Side-chain replacements in a minibinder against a DUF1573 protein

The target is a DUF1573 domain-containing protein from Bacteroidota.

Target sequence: MSLFTYISSKLGSWVLISLMVLAVSCQGGTNQPLAHENIAEQAATEGMPEITFEKSQHDFGKITSGEVVAYSFSFTNTGNAPLLILDTHSGCVCTVGEYPNQPIAPGGKGTIEVIYNSAGRSGLQIQIIRVITNTAQQETILQVAAEVLNN

Starting binder sequence: FRYYRVRDYDEAYRILKRYFPHRPEYIESLLQLYEYYREQGMDDYFNRILNRVLRRAERRRRRQ

Structure prediction before any mutation:
Amino acid sequence: MSLFTYISSKLGSWVLISLMVLAVSCQGGTNQPLAHENIAEQAATEGMPEITFEKSQHDFGKITSGEVVAYSFSFTNTGNAPLLILDTHSGCVCTVGEYPNQPIAPGGKGTIEVIYNSAGRSGLQIQIIRVITNTAQQETILQVAAEVLNN
Amino acid sequence: FRYYRVRDYDEAYRILKRYFPHRPEYIESLLQLYEYYREQGMDDYFNRILNRVLRRAERRRRRQ
């Protein structure tokens, strides 16, 4: 009777101990806050860049042939290393205007200006801009659209 | 395409100047990346970026 009660009490205690061990495991961050936290934060800051656009498509809507329209695509360096726009490529009727020519720190923001000249065009127009970066993704596609009306 | 593996700043500069003789600000920006990655021991990552940039420049020359 006493031994049986003791065993049942021990089983209950083991369950509580197991829960406490799981809670300690949930402290996951571990004993590395000094060195590994600094190393991880340095690696996160000095690791890999990433470019994230607020939107990658823009519709100018209806425009009259001969209009020159522009839109600036906003982006953030959402990575943890300096971001550089290495190159851009667009069709002959689109021009990439202003964009950052220096590295952008992690969390830094920038814009890429896209200029569309609708002269000699009509109907639905879709243009692609390729943005080449030092990211693992390498290339990001931006798109502009317009419905070009004749005069 | 020939893969380039630069080992120091002067080698990086000479290669970039050969491919982009009229783009000094672009060269400077890439050299800033070179120094950043060298300090982090990530020379191989910079060399991948460099070769991607040079490969694109080579393709443009061949299409002309």
């Amino acid at each position: 009777m006493s031994l049986f009660t003791y065993i049942s009490s021990k089983l209950g205690s083991w369950v509580l101990i197991s829960l406490m061990v799981l809670a300690v495991s949930c402290q996951g961050g571990t004993n590395q806050p000094l060195a590994h936290e600094n190393i991880a934060e340095q690696a996160a800051t000095e690791g890999m860049p990433e470019i994230t656009f607020e939107k990658s498509q823009h519709d100018f809507g209806k425009i009259t042939s001969g209009e020159v329209v522009a839109y600036s695509f906003s982006f953030t360096n959402t990575g943890n290393a300096p971001l550089l726009i290495l190159d851009t490529h667009s069709g002959c009727v689109c021009t990439v205007g202003e964009y950052p020519n220096q590295p952008i720190a992690p969390g830094g923001k920038g814009t890429i200006e896209v200029i569309y000249n609708s002269a000699g065009r009509s109907g639905l127009q879709i243009q692609i801009i390729r943005v080449i970066t030092n990211t693992a993704q390498q290339e990001t596609i931006l798109q502009v659209a317009a419905e070009v009306l004749n005069n | 395409f020939r893969y380039y593996r630069v080992r120091d700043y002067d080698e990086a500069y000479r290669i970039l100047k050969r491919y982009f003789p009229h783009r000094p600000e672009y060269i400077e920006s890439l050299l800033q990346l070179y120094e950043y990655y060298r300090e982090q021991g990530m020379d191989d990552y910079f060399n991948r970026i460099l070769n991607r940039v040079l490969r694109r420049a080579e393709r443009r020359r061949r299409r002309q």

All structures and binding changes described here come from computer predictions, and none has been measured in the lab.

1. L33->Y + Y36->I + V53->L in the binder is predicted to impair binding severely. In the starting design, L33 on helix 2 rests against target L84 and N134, Y36 covers target A81 and P82, and V53 on helix 3 meets target L86. The variant has no reliable bound model. Reshaping these largely nonpolar contacts may spoil their fit, but no single replacement can be blamed.

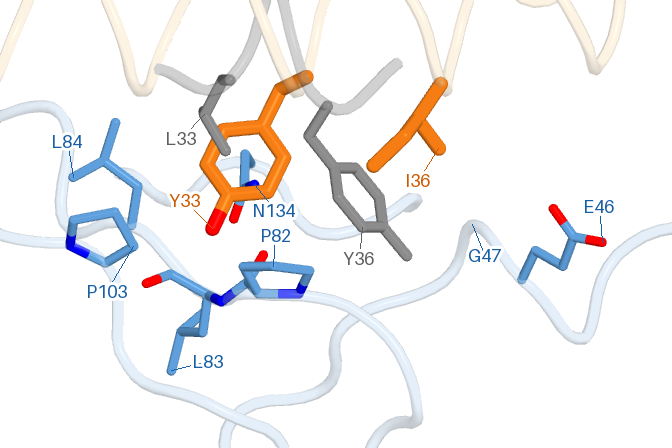
L33->Y and Y36->I near target P82, L84 and N134, with old side chains gray, new ones orange and target residues blue. These views use one predicted model apiece and draw its polar contacts as dashes; the text follows the consensus of the predictions, so the two can differ.

2. E25->R + Y37->I + R60->K is also predicted to impair binding greatly, leaving the binder's placement uncertain. In the parent sequence (the best design so far), E25 hydrogen-bonds to target N101, R60 forms a salt bridge with target D87, and Y37 skims the target loops around G47 and A81. Lysine keeps the positive charge, so the charge reversal and the lost ring are the more drastic chemical changes.

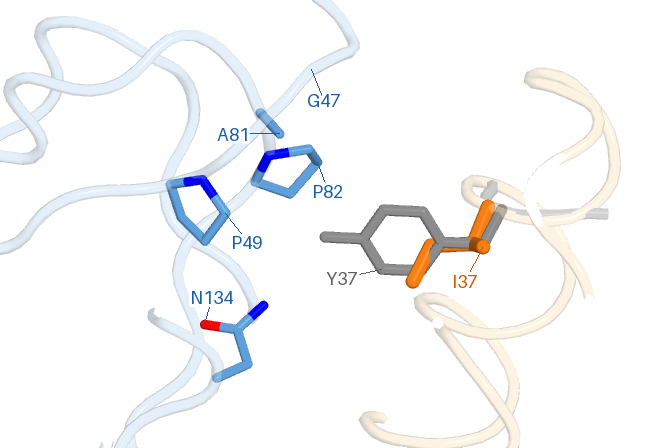
Y37->I overlaid on the parent pose near target G47, P49 and A81.

3. L33->V + Q40->H + Y45->I is predicted to improve binding and becomes the parent sequence. V33 keeps the contact with target L84, H40 lets go of target E46, and I45 stays on target M48 without the tyrosine's hydrogen bond to the target N134 backbone. Elsewhere, binder Y36 and Y37 gain hydrogen bonds to the target backbone at N80 and G47 respectively, and binder M42 reaches target G47. Smaller side chains may let their neighbours settle closer, although the three effects cannot be separated.

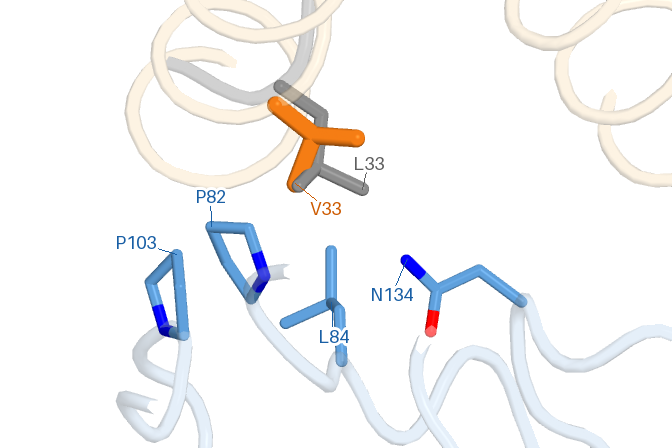
L33->V beside target L84, P103 and N134.

4. With V33->W + Y36->M + I45->Y, predicted binding falls sharply. No dependable complex emerges. Tryptophan may be too large for valine's place against target L84, and methionine cannot reproduce the hydrogen bond from Y36 to target N80. Y45 was accommodated in the starting design, making it a less likely cause.

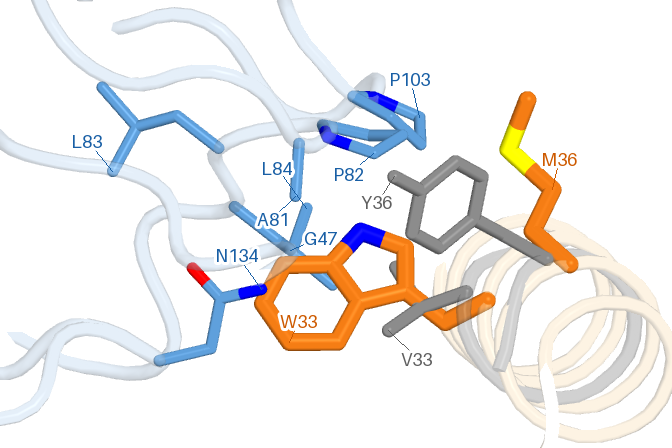
V33->W and Y36->M overlaid on the parent pose near target A81, P82 and L84.

5. Q32->Y alone is predicted to impair binding. The glutamine lies against target P103, and the tyrosine keeps that contact while adding target P82. The contacts do not explain the loss, but they show that touching more of the target need not help.

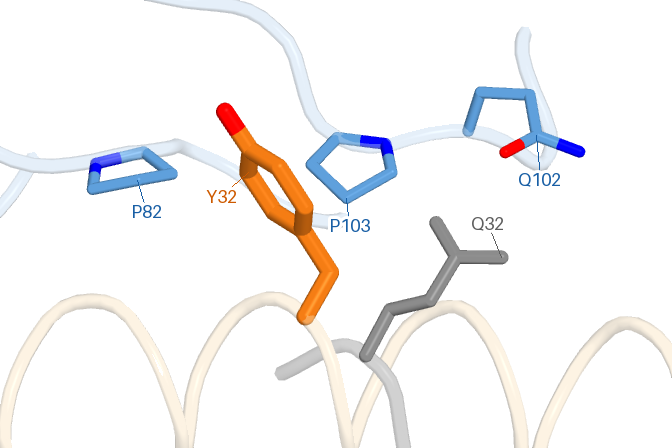
Q32->Y beside target P82 and P103.

6. V33->F + R52->L is predicted to impair binding heavily. The variant cannot be placed reliably. Leucine cannot make the hydrogen bond from R52 to target Q138, and phenylalanine may crowd target L84. Every aromatic residue tried at binder position 33 has fared badly, though always alongside other replacements.

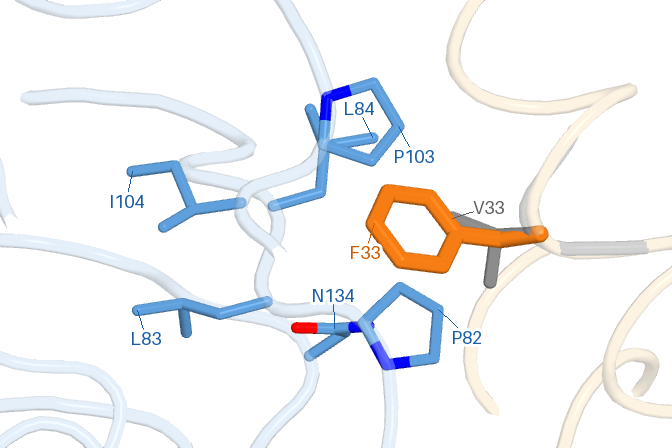
V33->F overlaid on the parent pose near target L84, P103 and N134.

7. For Y26->L + S29->A + Y37->L, the prediction is a large loss of binding. The three original side chains carry hydroxyl groups, and these residues hydrogen-bond to the target backbone at L86, N101 and G47 respectively. Removing all three hydroxyls could explain why no convincing bound arrangement remains.

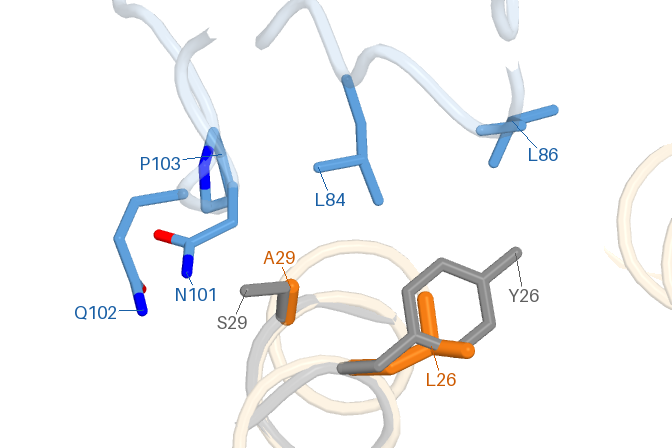
S29->A and Y26->L overlaid on the parent pose near target L84, L86 and N101.

8. Y36->R by itself is predicted to impair binding severely. No trustworthy complex is left, and this time one replacement is responsible. Arginine can donate hydrogen bonds, but it presumably cannot match a rigid ring that covers target A81 and P82 while holding a hydroxyl at the target N80 backbone.

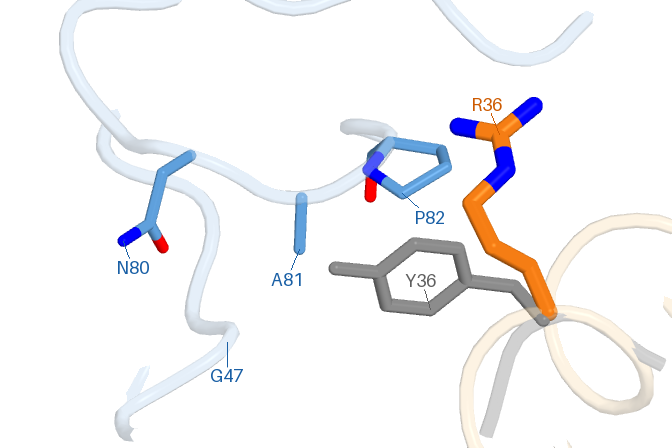
Y36->R overlaid on the parent pose near target N80, A81 and P82.

9. Q32->M + Y36->N is expected to impair binding greatly. The new contacts are uncertain. Methionine changes the polarity beside target P103, while asparagine is probably too short to span target N80 to P82 as tyrosine does. That reading agrees with variant 8, although either replacement could contribute.

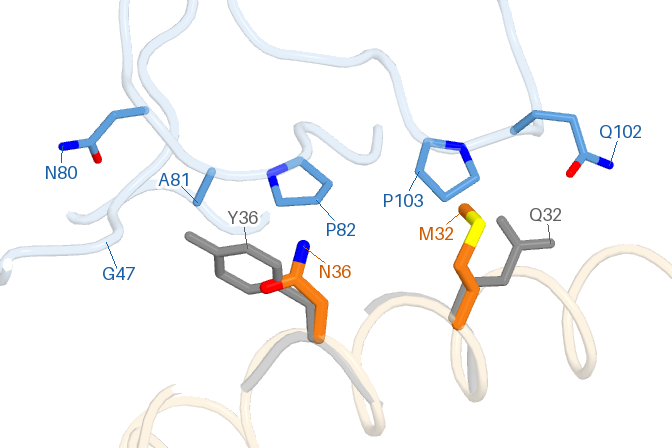
Y36->N and Q32->M overlaid on the parent pose near target N80, P82 and P103.

10. V33->L + Y37->I brings a steep drop in predicted binding, with no well-defined complex. Isoleucine cannot supply the hydrogen bond from Y37 to the target G47 backbone. Since leucine sat against target L84 in the starting design, suspicion falls more on the lost tyrosine, which variant 2 also removes.

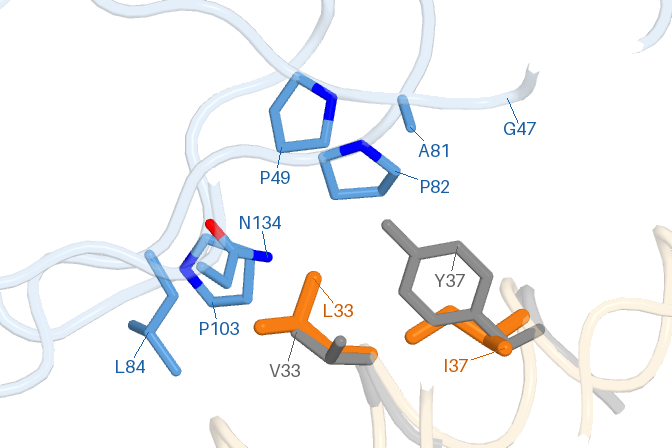
V33->L and Y37->I overlaid on the parent pose near target G47, A81 and L84.

11. S29->G is predicted to impair binding. Serine nestles against target L84 and P103 and hydrogen-bonds to the target N101 backbone. Glycine loses the bond and only grazes the other two residues, and binder M42 loses its contact with target G47. Glycine's flexibility may also make helix 2 less stable.

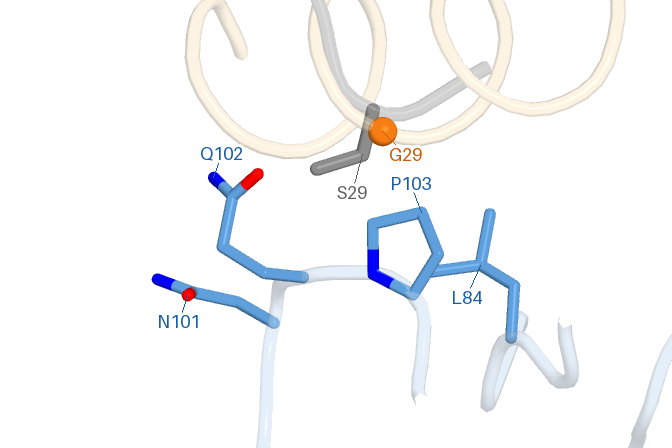
S29->G beside target L84, N101 and P103.

12. Y26->L + S29->T + Y36->I is predicted to impair binding drastically. Threonine retains a hydroxyl, but the tyrosines that bond to the target backbone at L86 and N80 are both gone. With no credible bound model and three simultaneous changes, this says little about threonine alone.

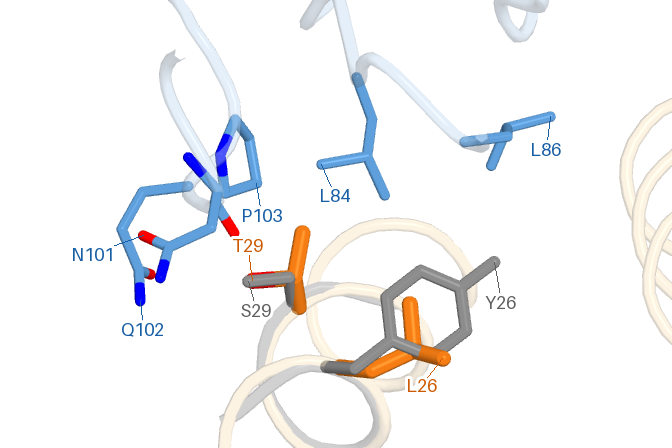
S29->T and Y26->L overlaid on the parent pose near target L84, L86 and N101.

13. Y26->E + S29->Y + Q32->R leaves predicted binding much weaker. The variant has no settled position on the target. Judging from the parent sequence, glutamate would put a charge beside hydrophobic target L86, tyrosine would crowd serine's space by target L84, and arginine would add a charge at target P103.

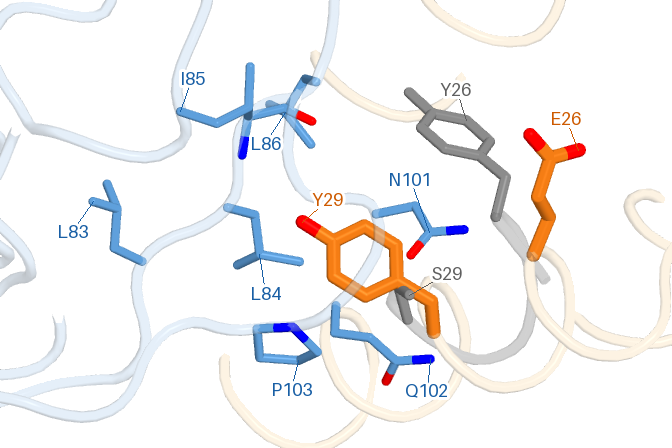
S29->Y and Y26->E near target L84, L86 and P103.

14. V53->A is predicted to impair binding severely. Valine leans on target L86, and the alanine variant yields no reliable complex. With the surrounding residues as they stand in this parent sequence, a lone methyl group may be unable to maintain that hydrophobic contact.

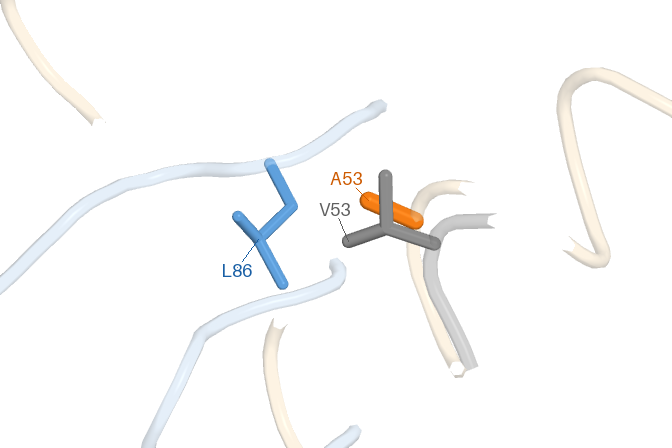
V53->A beside target L86.

15. S29->I is likewise predicted to impair binding greatly, and its contacts cannot be read with confidence. Isoleucine lacks a hydroxyl for the target N101 backbone and adds branched bulk near target L84 and P103. Together with the milder loss for glycine, this suggests a tight site that suits a small hydrogen-bonding residue.

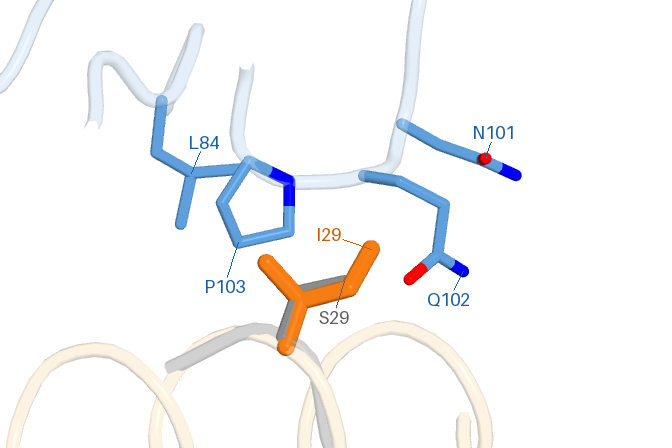
S29->I overlaid on the parent pose near target L84, N101 and P103.

16. R56->A is predicted to improve binding and is carried forward. In the parent sequence, R56 rests on target I132 but no longer makes its original salt bridge with target D87. Alanine has no persistent target contact, so no new interaction explains the gain. Removing a long, charged side chain that lacks a partner may help, as may alanine's preference for helices.

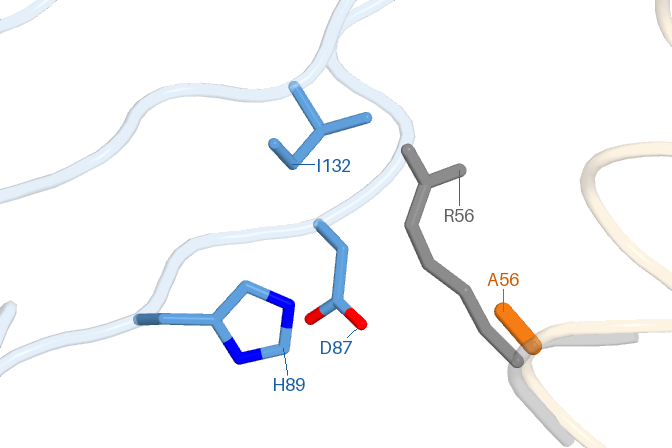
R56->A near target D87, H89 and I132.

17. E25->K + M42->Q + I49->V improves predicted binding again, giving a new parent sequence. The binder shifts on the target, and K25 gives up the hydrogen bond to target N101. In the binder's loop, Q42 keeps methionine's contact with target E46 and adds contact with target T45, including a backbone hydrogen bond well suited to its amide. V49 touches target L86 as well as N134, where isoleucine reached only N134. These gains plausibly outweigh the lost bond, but none is tested separately.

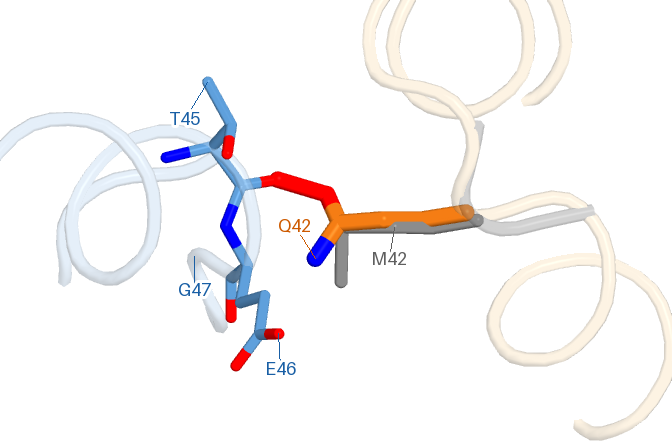
M42->Q beside target T45, E46 and G47.

18. R52->T + V53->A is predicted to improve binding, and both replacements are kept. R52 bonded to the target T133 backbone and lay against target Q138, whereas T52 hydrogen-bonds to Q138 and touches target L86. The binder shifts again, and A53 still reaches L86. Further along helix 3, A56 meets target D87, R60 bonds to the target T88 backbone, and R63 bonds to target H89. In exchange, binder V33 loses a contact with target P103, and Q42 parts from target T45. The contrast with variant 14 suggests that alanine at 53 depends on context: shorter neighbours at 49, 52 and 56 may let the helix lie closer to the target strand.

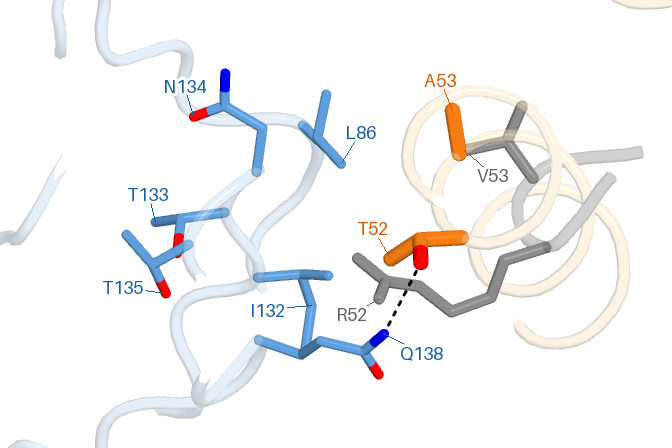
R52->T and V53->A near target L86, T133 and Q138.

19. Y37->L is predicted to impair binding severely, and the variant has no dependable bound model. In this parent sequence, Y37 only brushes target G47, M48, P49 and A81, so direct contacts do not account for so large a loss. The ring may fill space between those loops or support the binder's fold, and either would fit variants 2, 7 and 10.

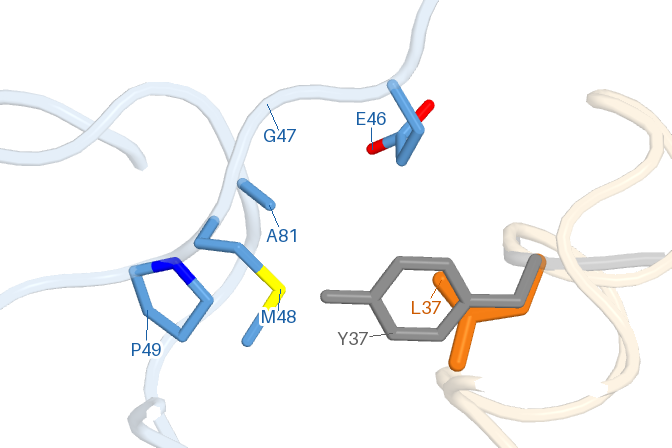
Y37->L overlaid on the parent pose near target G47, M48, P49 and A81.

The best design overall is variant 18, which also carries the replacements from variants 3, 16 and 17. It is predicted to bind far better than the starting design, and its interface is modelled with confidence.

Final binder sequence: FRYYRVRDYDEAYRILKRYFPHRPKYIESLLQVYEYYREHGQDDIFNRVLNTALRAAERRRRRQ

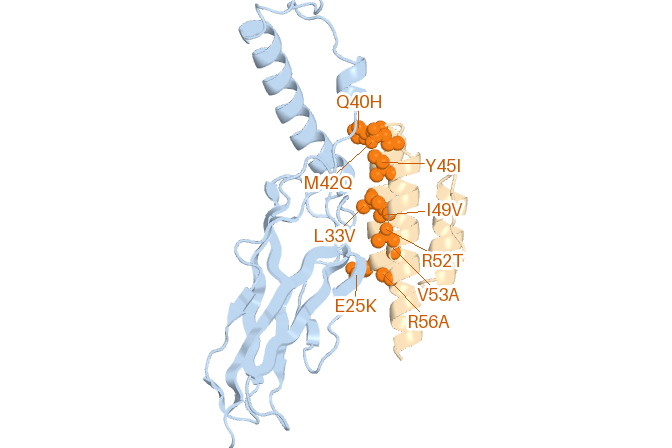
The whole final complex, with the target pale blue, the binder pale orange and side chains that differ from the start as orange spheres.

For this target, the predictions favor a binder that covers target L84 and L86 with mostly compact side chains and hydrogen-bonds to the nearby backbone. On binder helix 2, that means L30 and V33 against target L84, a small hydroxyl-bearing S29 for target N101, and Y36 spanning target N80 to P82. Single replacements support keeping binder S29, Q32, Y36 and Y37, the last despite its light contacts. Binder Y26 both covers and bonds to target L86, though it is only ever replaced in combination.

On binder helix 3, the favored set is I45 against target M48, followed by the short V49, T52 and A53 around target L86 and a small A56. Beyond them, binder R60 forms a salt bridge with target D87 and bonds to the T88 backbone, while binder R63 reaches target H89. The predictions argue against glycine or bulk at binder position 29, tyrosine at 32, losing the tyrosines at 36 and 37, and probably aromatic rings at 33. They favor alanine at 53 only in the company of the other replacements, among them its shortened neighbours.